# Side-chain requirements for an antibody Fv against a bacterial NADH dehydrogenase

A surface that mixes exposed hydrocarbon with charged groups poses a double problem for a binder, which must cover the nonpolar parts while compensating any polar group that it cuts off from water. The site examined here, on a bacterial NADH dehydrogenase, was of this kind: short strands bearing aromatic and aliphatic side chains, bordered by a helix and by loops containing cysteines and charged residues.

Target sequence: MKSPKTITICMGSSCFSRGNNQNLKIIQEIISGYEGIDVQLSGALCQEQCSKGPVLYLGDTMFSCVDSSEIADLVETYINS

Starting Fv: VH: EVQLVQSGAEVKKPGESLRISCKGSGYTLNYQPVEWVRQMPGKGLEWMGDIVLHKSVTTYSPSFQGHVTISADKSISTAYLQWSSLKASDTAMYYCARQSDDRAIPFAYWGQGTLVTVSS VL: DIVMTQTPLSLPVTPGEPASISCKSSQSLRGNLLGKIDLTWYLQKPGQSPQLLIYWVSNRASGVPDRFSGSGSGTDFTLKISRVEAEDVGVYYCQNYNGDSVTFGQGTKLEIK

This is the structural model for those sequences.
Amino acid sequence: MKSPKTITICMGSSCFSRGNNQNLKIIQEIISGYEGIDVQLSGALCQEQCSKGPVLYLGDTMFSCVDSSEIADLVETYINS
Amino acid sequence: EVQLVQSGAEVKKPGESLRISCKGSGYTLNYQPVEWVRQMPGKGLEWMGDIVLHKSVTTYSPSFQGHVTISADKSISTAYLQWSSLKASDTAMYYCARQSDDRAIPFAYWGQGTLVTVSS
Amino acid sequence: DIVMTQTPLSLPVTPGEPASISCKSSQSLRGNLLGKIDLTWYLQKPGQSPQLLIYWVSNRASGVPDRFSGSGSGTDFTLKISRVEAEDVGVYYCQNYNGDSVTFGQGTKLEIK
């Protein structure tokens, strides 16, 4: 069986104000719609990587410049992979 | 698999303009930076800057800010490095690189390099 | 910005003997969002592009022999080769990446004596 899916989102003030506050809400809604899949969502503070914010990780893969219009497809693709 | 294919070698004169390219293949998302690295003859690796193709967001090394232009065309998964007026000191090998798809490992994949020779 | 300093710059070795390369940062390296330190080692063999060797301080990239190992913390990092082979000839670079800034060490040229 596959390991749990992990999503790590930057909670730093720059990334949060650039869109990760909304991205976080969207991710939480998507996860709530999946049953039988172990998805771990955590927040962390980045080292001021603001020029490429908002930043998040799907598993070990970094995604930068992610806005709210794109987050659902990225997360759905990852969860179902 | 991820491949980065760079444009061919260039021989130019001082004062000429030049744009070289780095085309990615084998990936569908352009959310990771494409990096540019200079290696002057017999010298080490120097990071020049990068671009996130999806939004054309650039970051420049302070040493290269104002000296080169990094740009992209995401519709063909291509990053560009450009000079408006070449100098002899721009003679170098130029590499592009990017992170791996399954881990955020910086510079996991490298292009083959583009040799730029600038001489009068 | 962080400066990465490699020693030695030239490393002649006898085949079958161990080799060790030091990489020191001007400041302690902090973890990325995953808590991993982005301290990476590359090998550039003669006439080739650089290739990934070690990531996150100590993880070998796919296909890298187990005679290569990385270690370190804080400001001090080390790449070790337990038994040097002829195919290991080239220039080794350490690198720190923090998303907005990338710094390479000066390189260590390993050659067979």

All structures and effects described here came from prediction rather than measurement, and real binding may differ. Residues were numbered sequentially along each chain, without an antibody numbering scheme. Binder residues carry the prefix VH or VL, and residues without a prefix belong to the target. Each variant was made from, and compared with, the best design so far, termed the template.

## VH Y31E

With VH Y31E in CDR-H1, the Fv was predicted to bind the target less readily. The tyrosine had rested against F63, V66, E70 and L74, while its backbone formed hydrogen bonds with S64. The glutamate variant could not be placed reliably, so its contacts were unknown. Exchanging a ring for a negative charge was probably unfavorable on a largely nonpolar patch beside E70. The starting design remained the template.

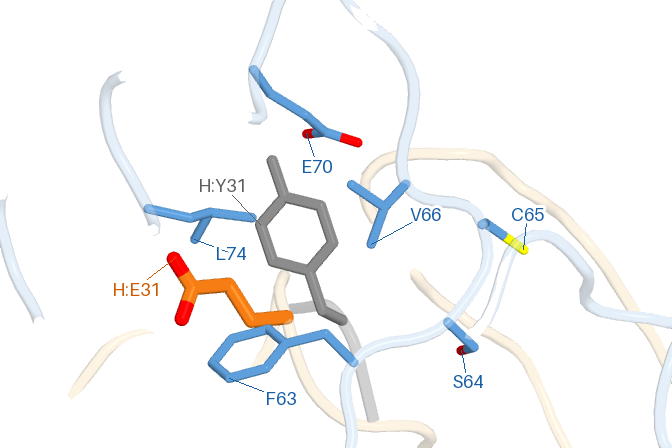
VH Y31E near F63, S64, V66, E70 and L74, with the old side chain in gray, the new in orange and target residues in blue. Only one of the repeated predictions is pictured each time, with dashes for its possible hydrogen bonds; only those that persist from model to model count as bonds in the text.

## VL N98Y

Compared with the template, the variant carrying VL N98Y showed a gain in predicted affinity. The CDR-L3 asparagine had only grazed Q49, whereas the tyrosine lay against Q47, suggesting that the larger side chain made better use of this target loop. Elsewhere, VH R103 gained a backbone hydrogen bond with D60, although contacts with L45, Y57 and M62 were lost. This variant became the template.

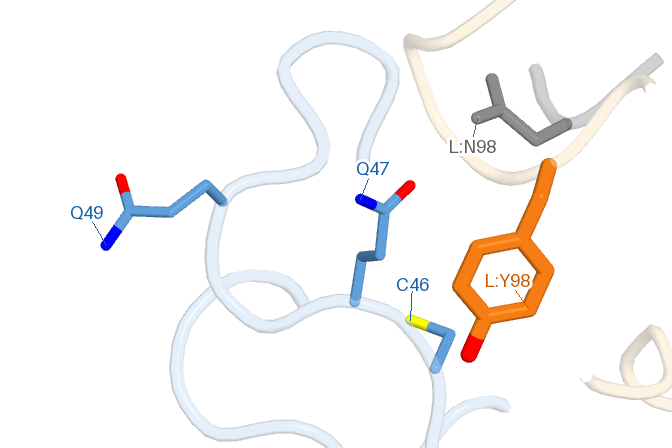
VL N98Y beside C46, Q47 and Q49.

## VH Y31S

After VH Y31S, the modelled interface was much less stable. No dependable arrangement of the complex emerged. Serine retains a hydroxyl group but lacks the ring that had spanned F63, V66, E70 and L74. Since serine is uncharged, the result implicated lost packing at this position, beyond any repulsion. The mutation was discarded.

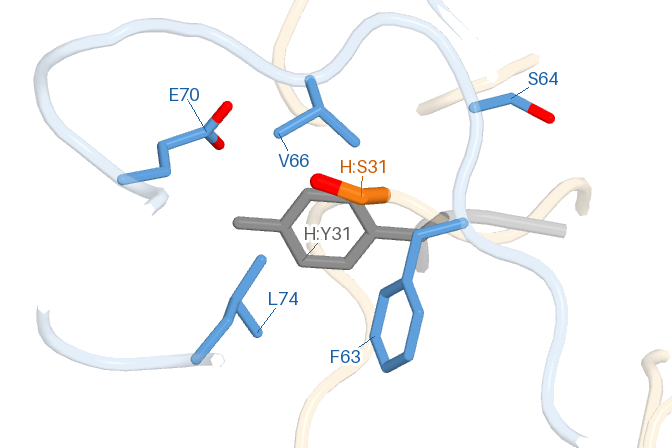
VH Y31S with F63, S64, V66, E70 and L74.

## VL L34Q

The VL L34Q mutation left predicted affinity essentially unchanged. The CDR-L1 leucine had contacted Y57 and D60; glutamine stayed against Y57 and donated a hydrogen bond to D60. VL Y98 also gained a bond to the Q47 backbone, while VH R103 lost its backbone bond with D60. These changes may have offset one another, and the template was retained.

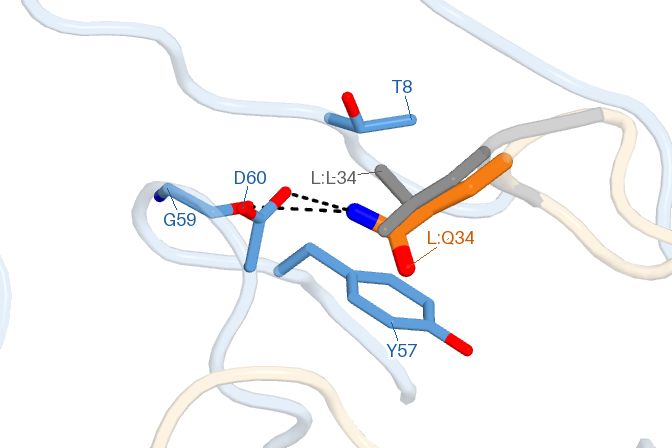
VL L34Q among T8, Y57, G59 and D60.

## VL L33V/D100L

The Fv with VL L33V/D100L was expected to bind less avidly than the template. In CDR-L1, valine kept the contacts with C10 and Y57 and exchanged A44 for C46. In CDR-L3, leucine gave up the aspartate's salt bridge with K52 and hydrogen bond to S51, and VH T59 also lost its bond to S51. The missing polar interactions offered a plausible cause, but neither mutation was tested alone. Neither was kept.

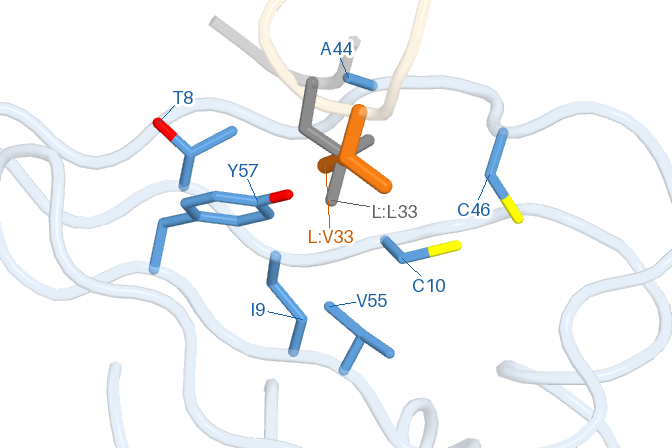
VL L33V with C10, A44, C46, V55 and Y57.

## VH D102Y/VL Y98N

Relative to the template, VH D102Y/VL Y98N showed a loss of computed affinity. The new CDR-H3 tyrosine leaned on D60, which the aspartate had scarcely reached, while the restored VL asparagine surrendered the close contact with Q47. The outcome agreed with the earlier benefit of VL Y98, although the effect of VH D102Y could not be separated. The pair was set aside.

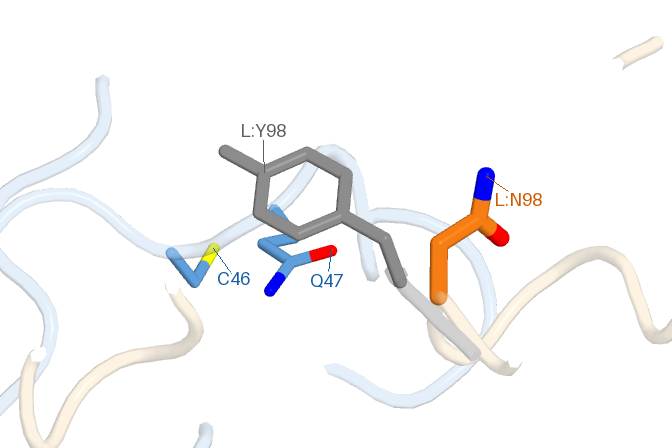
VL Y98N beside C46 and Q47.

## VH A104S

With VH A104S, the Fv was predicted to bind about as before. The CDR-H3 alanine had made only marginal contact with Y57, D60 and M62. Serine formed hydrogen bonds to the backbone of D60 and M62, and VL R30 gained one to Q47, but VH R103 lost its backbone bond with D60. The new bonds may merely have repaid the cost of removing water from the hydroxyl. Alanine was retained.

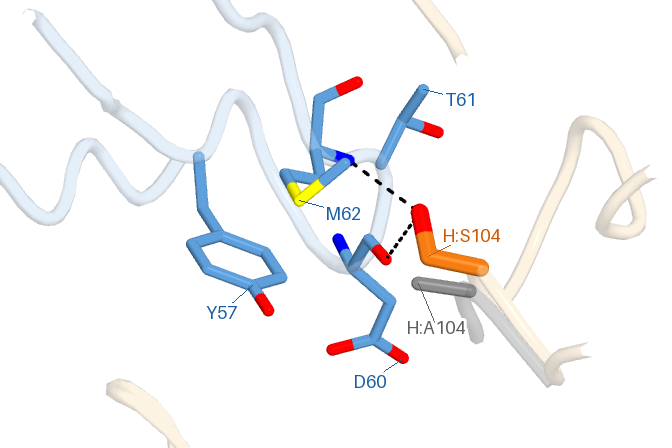
VH A104S with Y57, D60, T61 and M62.

## VH Y31Q

The interface after VH Y31Q was predicted to be less stable. Glutamine preserved the F63 contact and backbone pairing with S64, and added a hydrogen bond to E70, but no longer covered V66 or L74. VH K55 also lost its C65 contact and E70 salt bridge. New CDR-H3 contacts with Y57 and M62 apparently did not compensate, again suggesting that this patch favored a broad aromatic face. The tyrosine stayed.

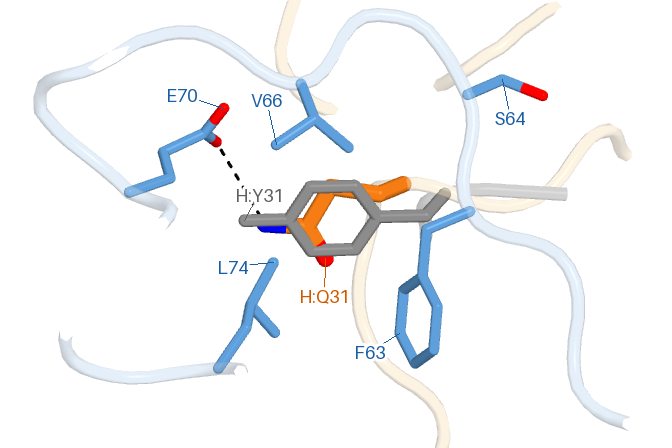
VH Y31Q near F63, S64, V66, E70 and L74.

## VH K55N

The VH K55N mutation compromised predicted affinity. The CDR-H2 lysine had lain against C65 and formed salt bridges with both D67 and E70. Asparagine, shorter and neutral, kept only the C65 contact. Although VH Y31 gained a hydrogen bond to E70, the acidic pair appeared to be better served by a positive charge. The template was unchanged.

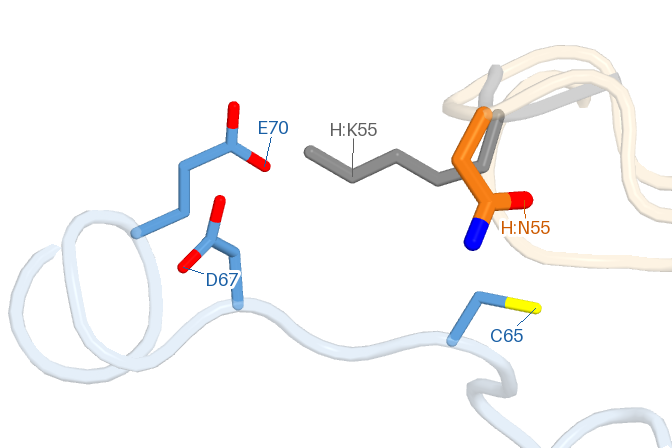
VH K55N with C65, D67 and E70.

## VL L34Q/G99L

The Fv with VL L34Q/G99L was expected to bind more avidly than the template. The glutamine again contacted Y57 and bonded to D60. Where the CDR-L3 glycine had only brushed Q47, leucine settled against C50, K52 and V55, with a backbone hydrogen bond to K52. Because VL L34Q alone had been neutral on the same template, the gain probably came from the leucine's added packing, although cooperation between the two remained possible. Both mutations were carried forward.

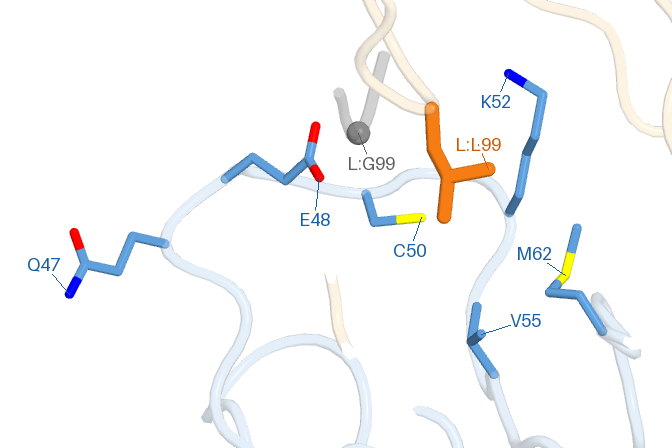
VL G99L among Q47, C50, K52, V55 and M62.

## VH A104P

Once VH A104P was introduced, the Fv was predicted to bind far less readily. Proline sat closer against Y57 and D60 than alanine had, and the only loss was the packing of VL L99 against K52, so the contacts did not explain so large an effect. Proline restricts the backbone and removes its amide hydrogen, which may have suited CDR-H3 poorly. It was not adopted.

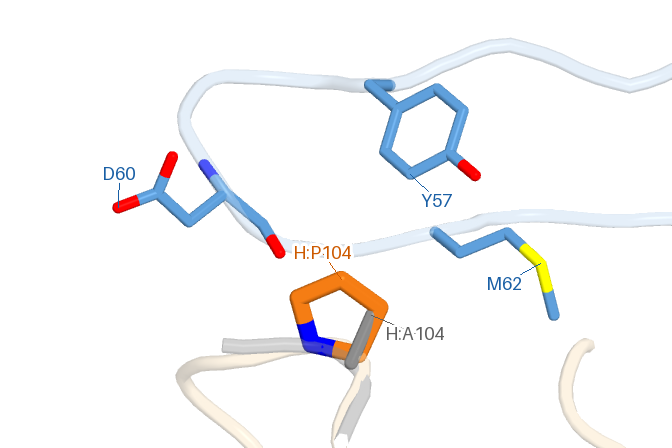
VH A104P beside Y57, D60 and M62.

## VH A104S in the VL L34Q/N98Y/G99L background

Against the updated template, the variant carrying VH A104S showed no appreciable change in computed affinity. Serine again replaced the alanine's glancing contacts with hydrogen bonds to the backbone of D60 and M62, this time with no changes elsewhere. Added hydrogen bonds thus need not improve a design, presumably because the same groups bond to water when unbound. Alanine was again retained.

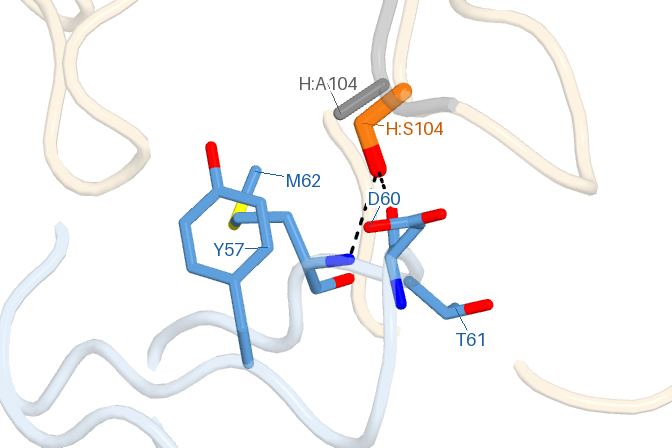
VH A104S near Y57, D60, T61 and M62.

## VH Q32W

Following VH Q32W, the modelled interface was markedly less stable. Like the CDR-H1 glutamine, tryptophan bonded to the M62 backbone, and it added packing against T61. CDR-H3 gained contacts with D60, but VL L99 lost its packing against K52 and V55. The bulky indole may have shifted the Fv on the target, adding local contacts at the expense of the overall fit. The variant was rejected.

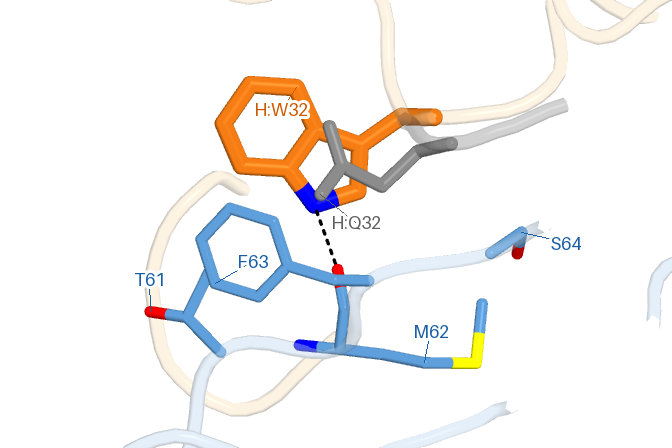
VH Q32W with T61, M62, F63 and S64.

## VL L33M

The VL L33M mutation boosted predicted affinity. In this template, leucine contacted C10, A44, L45, C46, V55 and Y57. Methionine kept all of these and extended to T8 and I9, although VL L99 lost its packing against K52. The longer, unbranched side chain probably conformed better to this mostly nonpolar surface across the strands. This variant became the template.

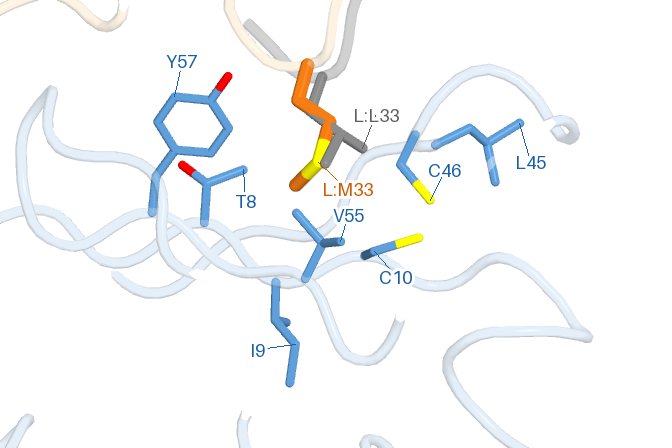
VL L33M among T8, I9, C10, L45, C46, V55 and Y57.

## VL M33I/D100T

The Fv with VL M33I/D100T was expected to bind far less avidly than the template. Isoleucine retained only T8, C46 and Y57 from the methionine's broad footprint. Threonine hardly reached S51, forfeiting the aspartate's hydrogen bonds to C50 and S51 and its salt bridge with K52. As in VL L33V/D100L, a β-branched residue had arrived together with loss of the carboxylate, so either or both could have been responsible. The template was kept.

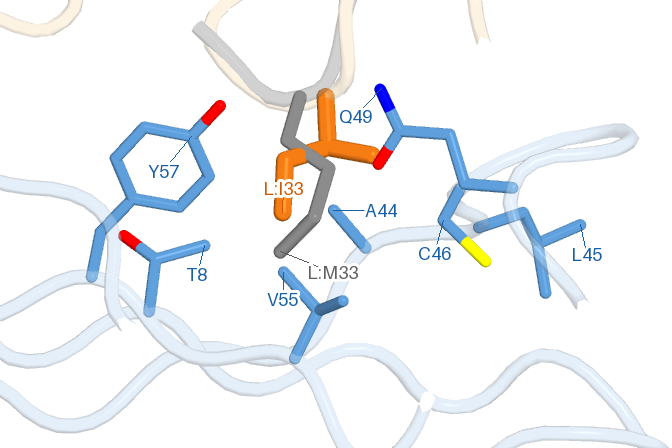
VL M33I with T8, A44, L45, C46, V55 and Y57.

## VH Y31R/D50Y

Bearing VH Y31R/D50Y, the Fv was predicted to bind much less readily. Its position on the target was too uncertain for new contacts to be assigned. The mutations removed both the ring covering F63, V66, E70 and L74 and the salt bridge from VH D50, in CDR-H2, to K52. The earlier replacements of VH Y31 made the first loss a likely contributor, while the cost of the second remained unknown. Neither mutation was retained.

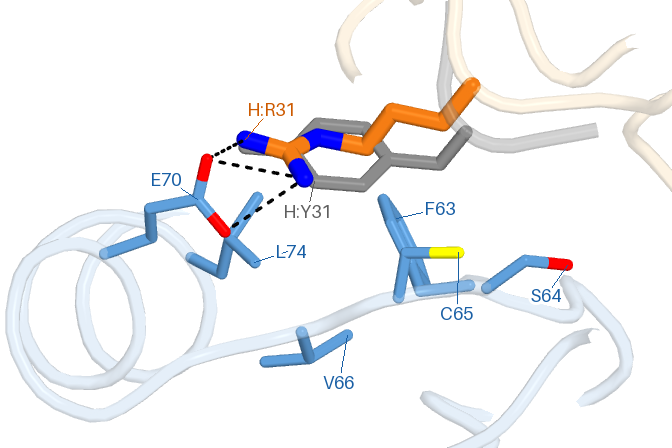
VH Y31R near F63, S64, V66, E70 and L74.

## VL L99V

In comparison with the template, VL L99V showed a loss of predicted affinity. Valine kept the C50 contact and lay against K52, but lacked the leucine's V55 contact and backbone hydrogen bond to K52. Contacts from VH also rearranged around F63, C65 and E70. Valine, like the original glycine, was probably too short to reach V55. Leucine was retained.

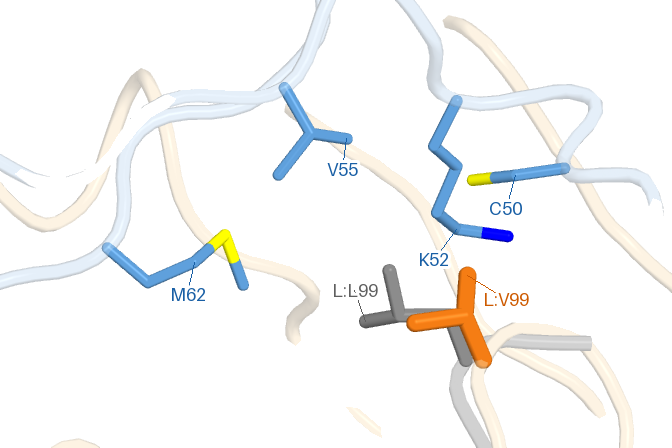
VL L99V beside C50, K52, V55 and M62.

## The combined design: VL L33M/L34Q/N98Y/G99L

The best design carried VL L33M/L34Q/N98Y/G99L with an unaltered VH. It was predicted to bind far better than the starting Fv, although its interface was modelled with only moderate confidence.

Final Fv: VH: EVQLVQSGAEVKKPGESLRISCKGSGYTLNYQPVEWVRQMPGKGLEWMGDIVLHKSVTTYSPSFQGHVTISADKSISTAYLQWSSLKASDTAMYYCARQSDDRAIPFAYWGQGTLVTVSS VL: DIVMTQTPLSLPVTPGEPASISCKSSQSLRGNMQGKIDLTWYLQKPGQSPQLLIYWVSNRASGVPDRFSGSGSGTDFTLKISRVEAEDVGVYYCQNYYLDSVTFGQGTKLEIK

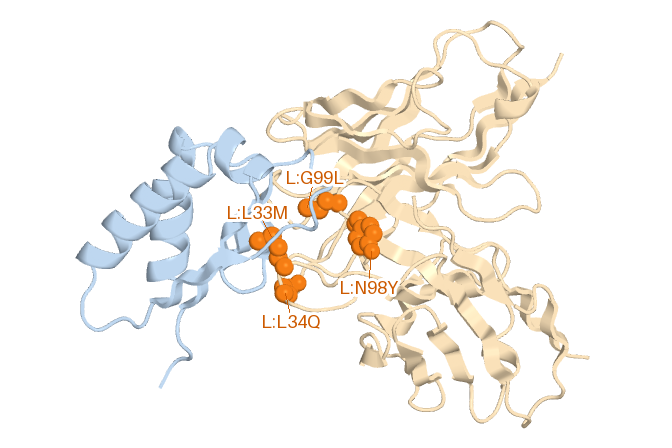
The final complex, with the target in pale blue, the Fv in pale orange and the side chains that differ from the start as orange spheres.

## What the predictions favored at this site

The predictions favored broad side-chain packing flanked by complementary charges. Tyrosine at VH 31 covered F63, V66 and L74, and outperformed every replacement tried. The gains came with flexible methionine at VL 33 across the strands, tyrosine at VL 98 against Q47, and leucine at VL 99 reaching C50 and V55. Lysine was preferred at VH 55, opposite D67 and E70. The aspartates at VH 50 and VL 100, both paired with K52, also appeared worth keeping, although that evidence came only from double mutations.

Extra hydrogen bonds from glutamine at VL 34 or serine at VH 104 were tolerated but brought no predicted gain alone. The predictions argued against nonaromatic polar residues at VH 31, tryptophan at VH 32, proline at VH 104, a shorter side chain at VL 99, and β-branching at VL 33 combined with removal of the charge at VL 100.